# Shaping a nanobody against a DUF493 protein

The target is a DUF493 domain-containing protein from Flavobacteriales. Its site combines a largely hydrophobic helical surface near the N-terminus with neighbouring strands and loops.

Target sequence: MLTFLKIYMDMIYICTKVMSLMNSKENPKKFYERFRGQLQTSQEWPGLYMFKFIVKSKSDQVEKLKKLFDKSQKEVSLVNSSKNTFQSLTIKIQMASPDEVIDIYKKVAKIHDVIIL

Starting nanobody (VHH) sequence: EVQLVESGGGLVQPGGSLTLSCAASGSVDSILIAAWYRQAPGKKRELVAGIPLAGNTYYMDSVKGRFTISRDNAKNSVYLQMNSLRAEDTAVYYCAALIETPEGFGPYWGQGTLVTVSS

Predicted complex (target, then binder):
């Protein structure tokens, strides 16, 4: 039986491979071009975009993540894991374009121990 | 009570195809990340494919180009399309996910479905 920690570590690995420039030796420009295309077709722009992150409880990552977003209108919610070890942070915010979303993801990638969903 | 149930396993010849399904039941608000694992007899469990909520997919090297993970959020379901199957793909396949419910979120793991690739 897998434990929560094992699944958490594997989810970090998946997110690293999917959202990181460390995703092998693939050209970073090609990776973001593909991601931009997916974002462009997923919804209308400008539009309300939902960021979702997982972090450890009792860490300062929630506040670090909140600071990456403008002081403009946003909806923030926080849900605890069943054993209160982790938290799911949801930020819904108006985004002008896929490029603006990608810029946020690039900044989040510099914050340690954050799972980008 | 959330449960994950895999289906679609079976016996198939080399070069054949199977589609595995994983359905989440119960009070599911969202499947945050889902993944397929497999474990062959006498081997360690390995991560086969993963799909986060927002789009891009992960595959282990040996299945790239042959396997496709997908999800249907309306049905709370995750799929693994397996093509060009080889004997080395024989294993019990497990669906796993982090699932958000009204009470919080946590990990869930199915009981597995057997895939046998044999001539």
């Amino acid at each position: 039986m897998l434990t929560f920690l094992k699944i958490y570590m594997d989810m970090i690995y998946i997110c690293t491979k999917v959202m990181s420039l460390m995703n092998s030796k693939e050209n970073p420009k090609k990776f973001y071009e593909r991601f931009r295309g997916q974002l462009q077709t997923s919804q209308e722009w400008p539009g309300l975009y939902m960021f979702k992150f997982i972090v450890k409880s009792k860490s300062d990552q929630v506040e670090k993540l909140k600071k990456l977003f403008d002081k403009s209108q946003k909806e923030v919610s926080l849900v605890n894991s069943s054993k209160n070890t982790f938290q799911s942070l949801t930020i819904k915010i108006q985004m002008a374009s896929p490029d603006e979303v990608i810029d946020i993801y690039k900044k989040v990638a510099k914050i340690h121990d954050v799972i980008i969903l | 009570e959330v449960q994950l149930v895999e289906s679609g396993g079976g016996l198939v010849q080399p070069g054949g195809s199977l589609t595995l399904s994983c359905a989440a039941s119960g009070s599911v608000d969202s499947i945050l990340i889902a993944a397929w694992y497999r474990q062959a007899p006498g081997k360690k469990r390995e991560l086969v494919a993963g799909i986060p909520l927002a789009g891009n997919t992960y595959y282990m090297d040996s299945v790239k180009g042959r396997f496709t993970i997908s999800r249907d959020n309306a049905k709370n379901s995750v799929y693994l399309q397996m093509n060009s199957l080889r004997a080395e793909d024989t294993a019990v396949y497990y669906c796993a996910a982090l699932i958000e419910t009204p009470e919080g979120f946590g990990p869930y793991w199915g009981q597995g479905t057997l895939v046998t690739v044999s001539s």

Every structure and outcome here comes from computational prediction, with no binding measurements behind it. Residues are numbered sequentially along each chain, without an antibody numbering scheme. Each round tests one replacement against the working design, the best so far.

## Round 1: p.Ala96Val

Q: If the binder carried p.Ala96Val, would binding get stronger?

A: No, predicted binding stays about the same. At the base of CDR3, alanine has no steady target contact, while valine reaches target Ile7 and Met11. The added contact brings no evident benefit, and alanine stays.

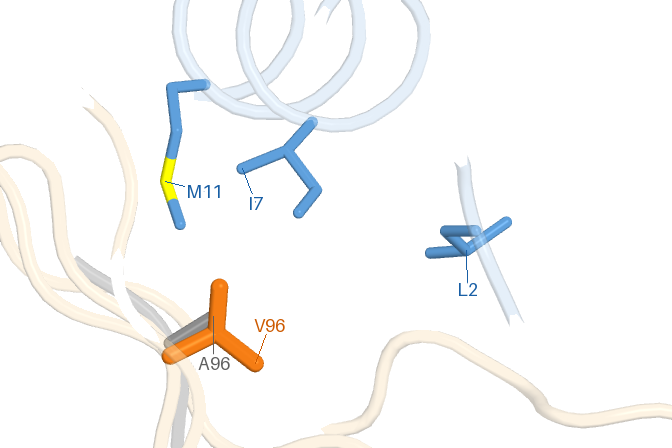
The p.Ala96Val site, with the old side chain gray, the new one orange, and target Leu2, Ile7 and Met11 blue. Dashes in these pictures mark polar contacts in a single prediction; the text counts only contacts that most of the models share.

## Round 2: p.Phe105Asn

Q: Judge the p.Phe105Asn variant: does binding drop?

A: Yes, it is predicted to drop sharply. In CDR3, Phe105 lies against target Ile54, Val79 to Ser81 and Phe86 to Ser88, forming backbone-to-backbone hydrogen bonds with Asn80 and Ser82. The variant cannot be placed reliably, perhaps because small, polar asparagine cannot fill the ring's space.

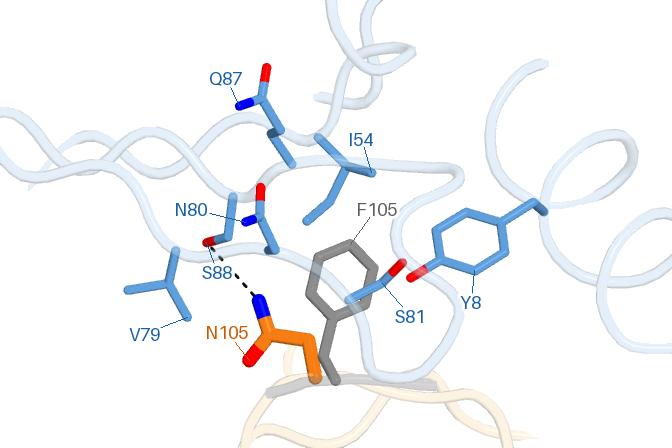
View of p.Phe105Asn with target Ile54, Val79 and Ser88.

## Round 3: p.Ala54Tyr

Q: May I ask whether p.Ala54Tyr is bad news for binding?

A: Yes, the prediction is bad news. Ala54 in CDR2 only grazes target Phe35 and Leu117. Tyrosine leaves the binder's placement uncertain, possibly for lack of room.

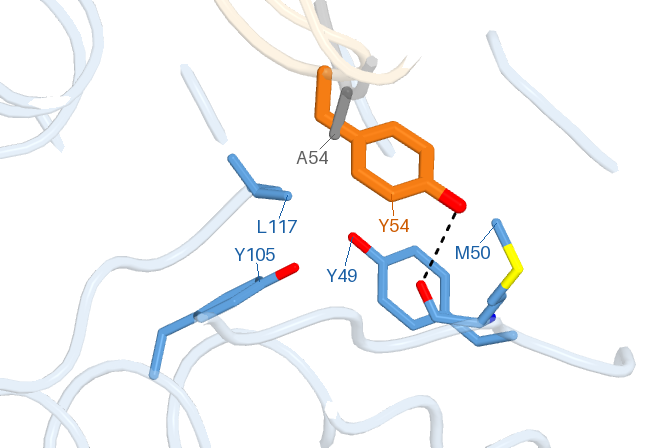
View of p.Ala54Tyr with target Tyr49, Met50, Tyr105 and Leu117.

## Round 4: p.Phe105Ser

Q: Could p.Phe105Ser weaken the interaction?

A: Yes, it is expected to weaken it greatly. Serine removes the ring that rests on target Ile54 and Val79, and no dependable arrangement emerges. Like asparagine, it retains the backbone groups, so these alone seem unable to anchor CDR3.

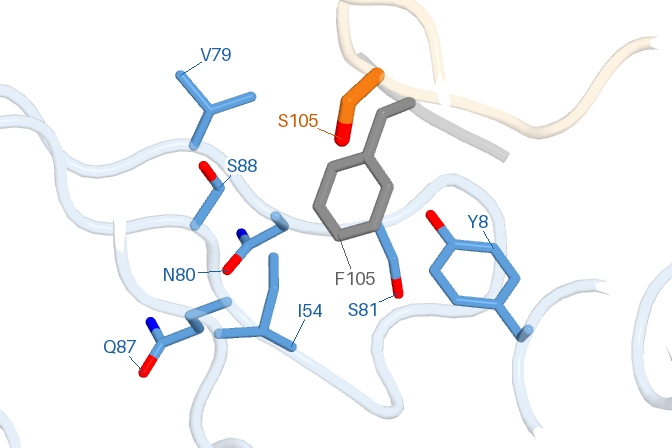
View of p.Phe105Ser with target Ile54, Val79 and Asn80.

## Round 5: p.Asn56Asp

Q: Does p.Asn56Asp make this a weaker binder?

A: No, computed binding is essentially unchanged. This CDR2 position keeps its contact with target Val18 and gains a salt bridge to target Arg34, while binder Arg45 meets target Leu2. The cost of stripping water from the charges may offset the gain. Asparagine stays.

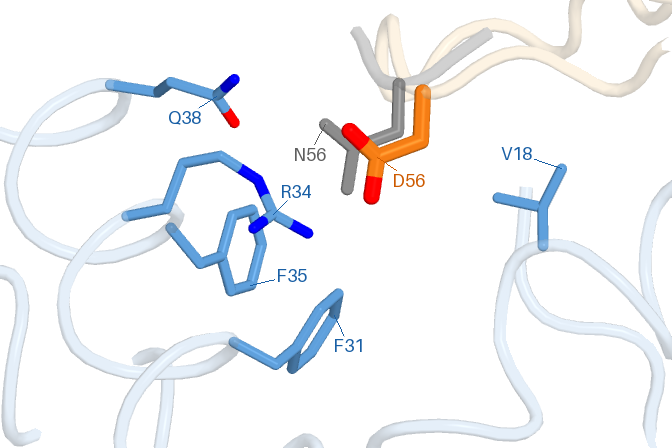
View of p.Asn56Asp with target Val18, Phe31 and Arg34.

## Round 6: p.Leu32Ile

Q: If the binder carried p.Leu32Ile, would binding get stronger?

A: No, it is predicted to weaken instead. Leu32 in CDR1 sits against target Lys52 and Leu117, whereas the variant's contacts are uncertain. Isoleucine is the same size but branches nearer the backbone, suggesting that shape matters here.

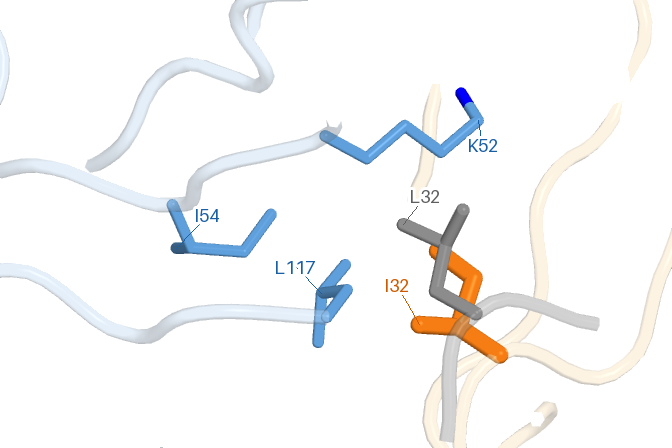
View of p.Leu32Ile with target Lys52, Ile54 and Leu117.

## Round 7: p.Glu100Tyr

Q: Judge the p.Glu100Tyr variant: does binding drop?

A: Yes, modelled binding drops. Glu100 in CDR3 forms a salt bridge with target Lys52 and touches Val79. Neutral tyrosine cannot supply that charge pairing, which may be why the variant lacks a well-defined fit.

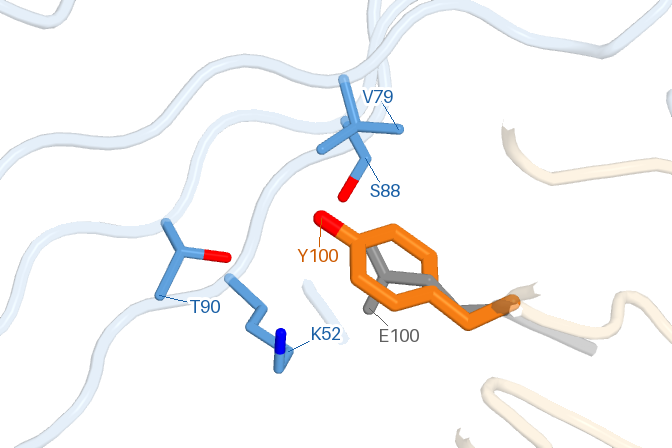
View of p.Glu100Tyr with target Lys52, Val79, Ser88 and Thr90.

## Round 8: p.Thr57Ile

Q: May I ask whether p.Thr57Ile is bad news for binding?

A: Yes, it is bad news for predicted binding. Thr57 in CDR2 only brushes target Val18, yet isoleucine makes the complex uncertain. So faint a contact does not explain the loss.

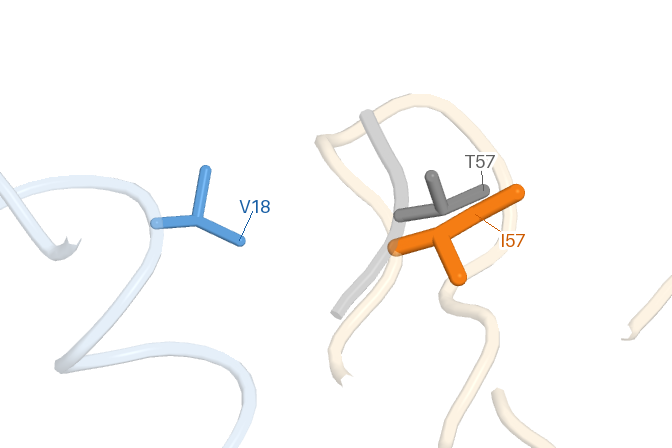
View of p.Thr57Ile with target Val18.

## Round 9: p.Tyr58Asp

Q: Could p.Tyr58Asp weaken the interaction?

A: Yes, weakening is expected. Tyr58 in CDR2 lies along target Tyr13, Ile14 and Lys17. Aspartate might in principle pair with the lysine, but yields no trustworthy placement. Covering the helix probably matters more than adding charge.

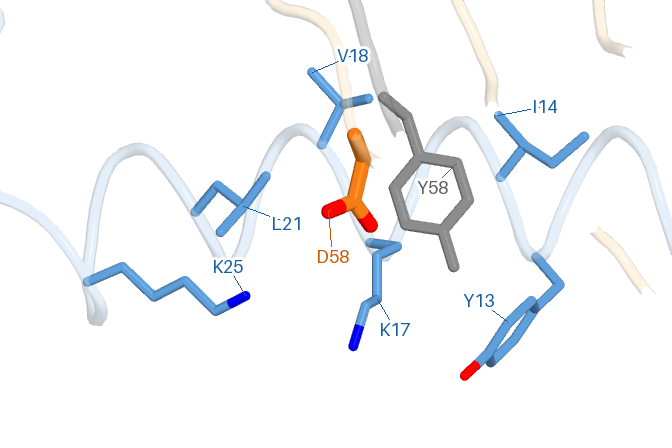
View of p.Tyr58Asp with target Tyr13, Ile14 and Lys17.

## Round 10: p.Thr57Ala

Q: Does p.Thr57Ala make this a weaker binder?

A: No, it is predicted to be a stronger one, and it succeeds the starting sequence as the working design. Alanine still only skims target Val18, but binder Pro52 now contacts that valine, and binder Arg45 reaches target Leu2. Given the loss with isoleucine, a small side chain may let CDR2 settle closer.

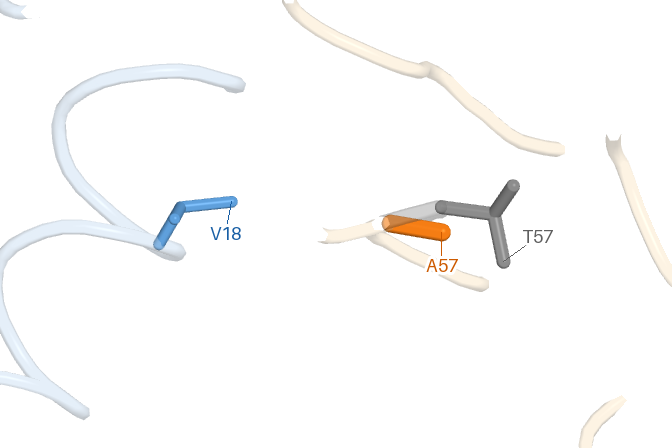
View of p.Thr57Ala with target Val18.

## Round 11: p.Tyr58Gln

Q: If the binder carried p.Tyr58Gln, would binding get stronger?

A: No, computed binding weakens greatly. Without the ring against target Tyr13, Ile14 and Lys17, the binder's position is unresolved. Neutral glutamine and charged aspartate both fall short, pointing to lost aromatic surface as a shared cause.

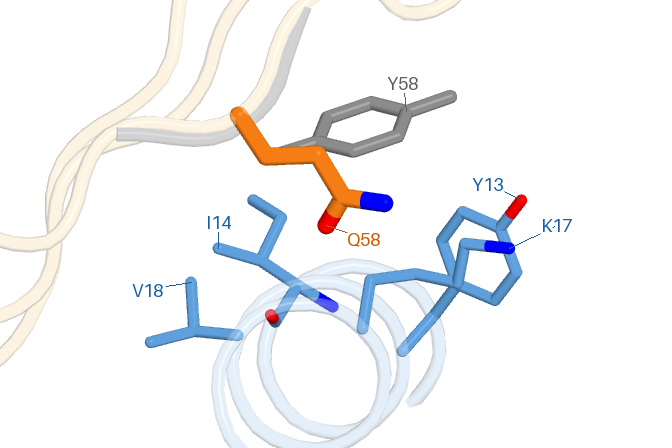
The p.Tyr58Gln variant laid onto the earlier design's pose, with target Tyr13, Ile14, Lys17 and Val18.

## Round 12: p.Phe105Met

Q: Judge the p.Phe105Met variant: does binding drop?

A: Yes, predicted binding drops. Methionine keeps the backbone hydrogen bonds and the contacts with target Ser81 and Phe86 to Ser88, but loses Ile54 and Val79. Binder Pro52 also parts from target Ile14 and Cys15, and binder Leu98 from target Met11. A flexible hydrophobic chain seems only a partial substitute for the ring.

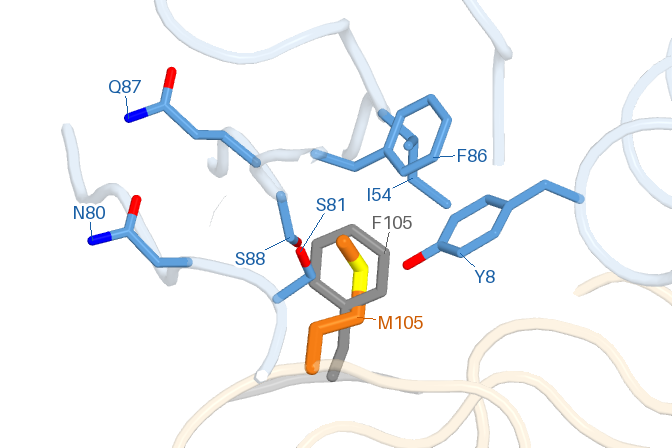
View of p.Phe105Met with target Ile54, Asn80 and Phe86.

## Round 13: p.Glu100Val

Q: May I ask whether p.Glu100Val is bad news for binding?

A: Yes, the prediction is very bad news. In the working design, Glu100 pairs with target Lys52, touches Val79 and hydrogen-bonds to Ser88. Valine can make neither polar interaction and gives no reliable fit. As with tyrosine, the missing charge is a likely cause.

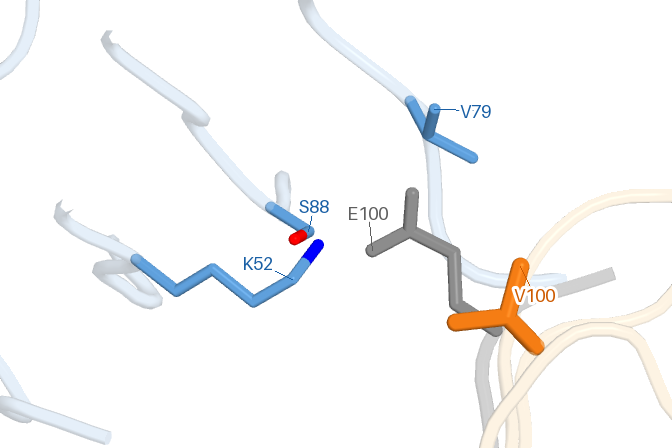
View of p.Glu100Val with target Lys52, Val79 and Ser88.

## Round 14: p.Leu32Lys

Q: Could p.Leu32Lys weaken the interaction?

A: Yes, a large weakening is expected. Leucine offers a nonpolar surface to target Lys52 and Leu117. A lysine here may repel the target's own, although the variant's geometry is too uncertain to confirm this.

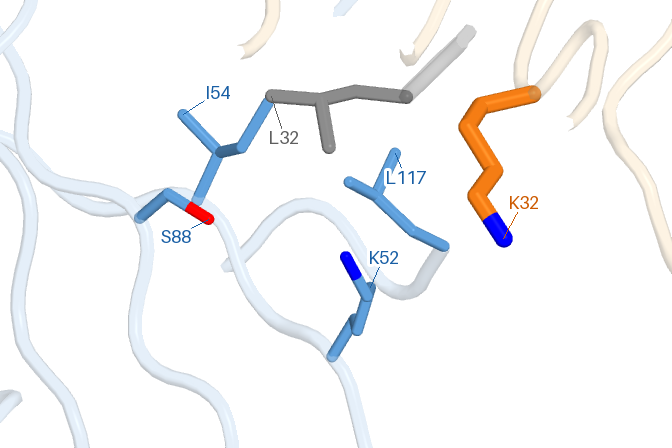
View of p.Leu32Lys with target Lys52, Ile54, Ser88 and Leu117.

## Round 15: p.Tyr108Ser

Q: Does p.Tyr108Ser make this a weaker binder?

A: No, modelled binding is about the same. Tyr108 in CDR3 scarcely reaches target Ile7, and serine makes no lasting contact, so the ring appears to contribute little. The working design keeps tyrosine.

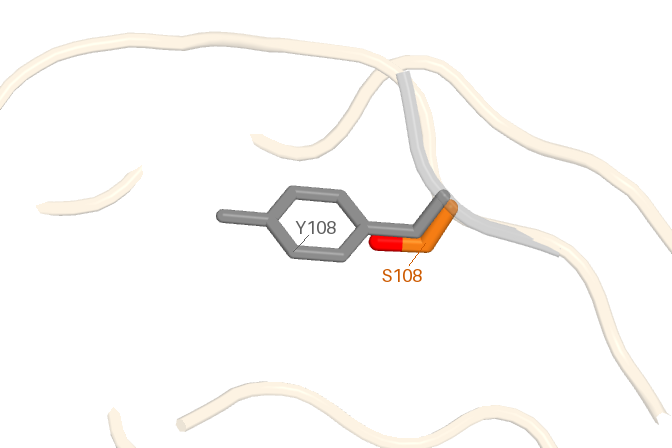
View of p.Tyr108Ser, with no target residue close enough to draw.

## Round 16: p.Ile33Val

Q: If the binder carried p.Ile33Val, would binding get stronger?

A: Yes, it is predicted to get stronger, and the replacement joins the working design. This CDR1 position keeps target Met11 and Cys15 and trades Leu117 for Ile14, while binder Pro107 loses target Tyr8. The shorter side chain may sit more comfortably against the helix.

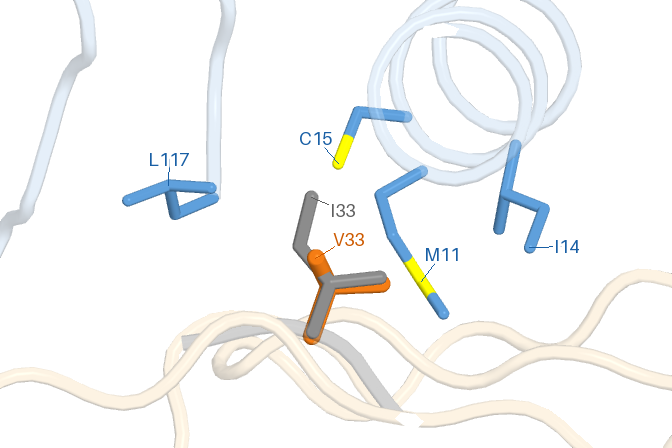
View of p.Ile33Val with target Met11, Ile14, Cys15 and Leu117.

## Round 17: p.Pro52Leu

Q: Judge the p.Pro52Leu variant: does binding drop?

A: No, computed binding climbs greatly, and the replacement is kept. In CDR2, leucine retains proline's contacts with target Ile14, Cys15 and Val18 and adds Leu117. Binder Arg45 gains target Met1, and binder Pro107 regains target Tyr8. Leucine's longer reach probably fills a hydrophobic gap between the target's helix and C-terminus.

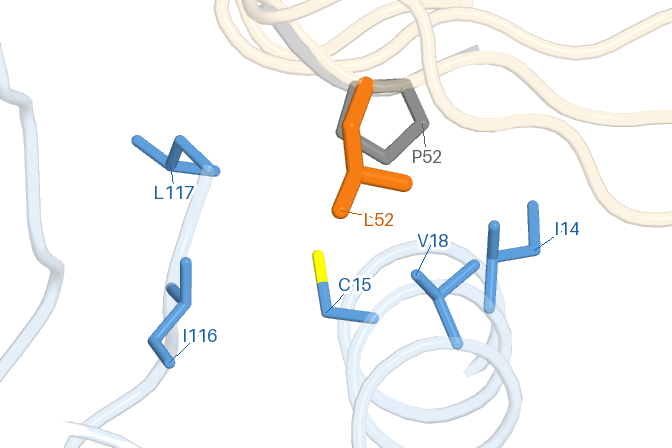
View of p.Pro52Leu with target Ile14, Cys15, Val18 and Leu117.

## The resulting design: p.Ile33Val + p.Pro52Leu + p.Thr57Ala

The best design carries these three replacements. It has a confidently modelled interface and is predicted to bind far better than the start.

Final sequence: EVQLVESGGGLVQPGGSLTLSCAASGSVDSILVAAWYRQAPGKKRELVAGILLAGNAYYMDSVKGRFTISRDNAKNSVYLQMNSLRAEDTAVYYCAALIETPEGFGPYWGQGTLVTVSS

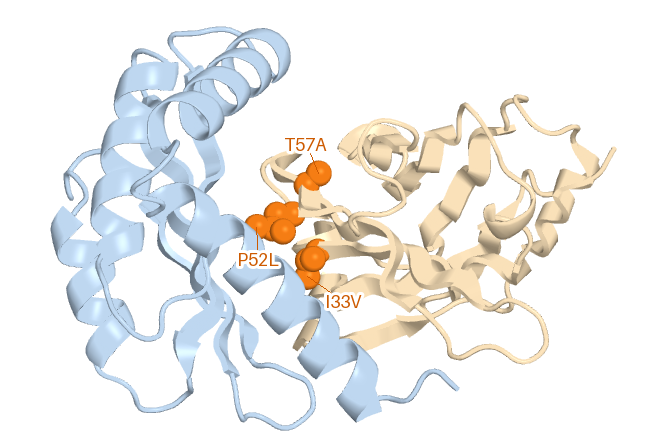
The whole complex, with the target pale blue, the binder pale orange, and the side chains of p.Ile33Val + p.Pro52Leu + p.Thr57Ala as orange spheres.

## What this target wants from a binder

At the target's strands, the predictions favor an aromatic ring at binder position 105, negatively charged glutamate at 100 to meet target Lys52, and leucine's particular shape at 32. Along the helix, they favor aromatic Tyr58, compact Val33 and the longer hydrophobic Leu52 in the binder, with small Ala57 nearby. Framework Tyr37, Arg45, Leu47 and Trp109 also contact the target, though no round tests them.

The replacements tried at binder positions 56, 96 and 108 make little predicted difference, so an added contact is no guarantee of a gain. The predictions argue against removing the binder's rings at 58 or 105, losing the charge at 100, putting isoleucine or lysine at 32, and adding bulk at 54 or 57.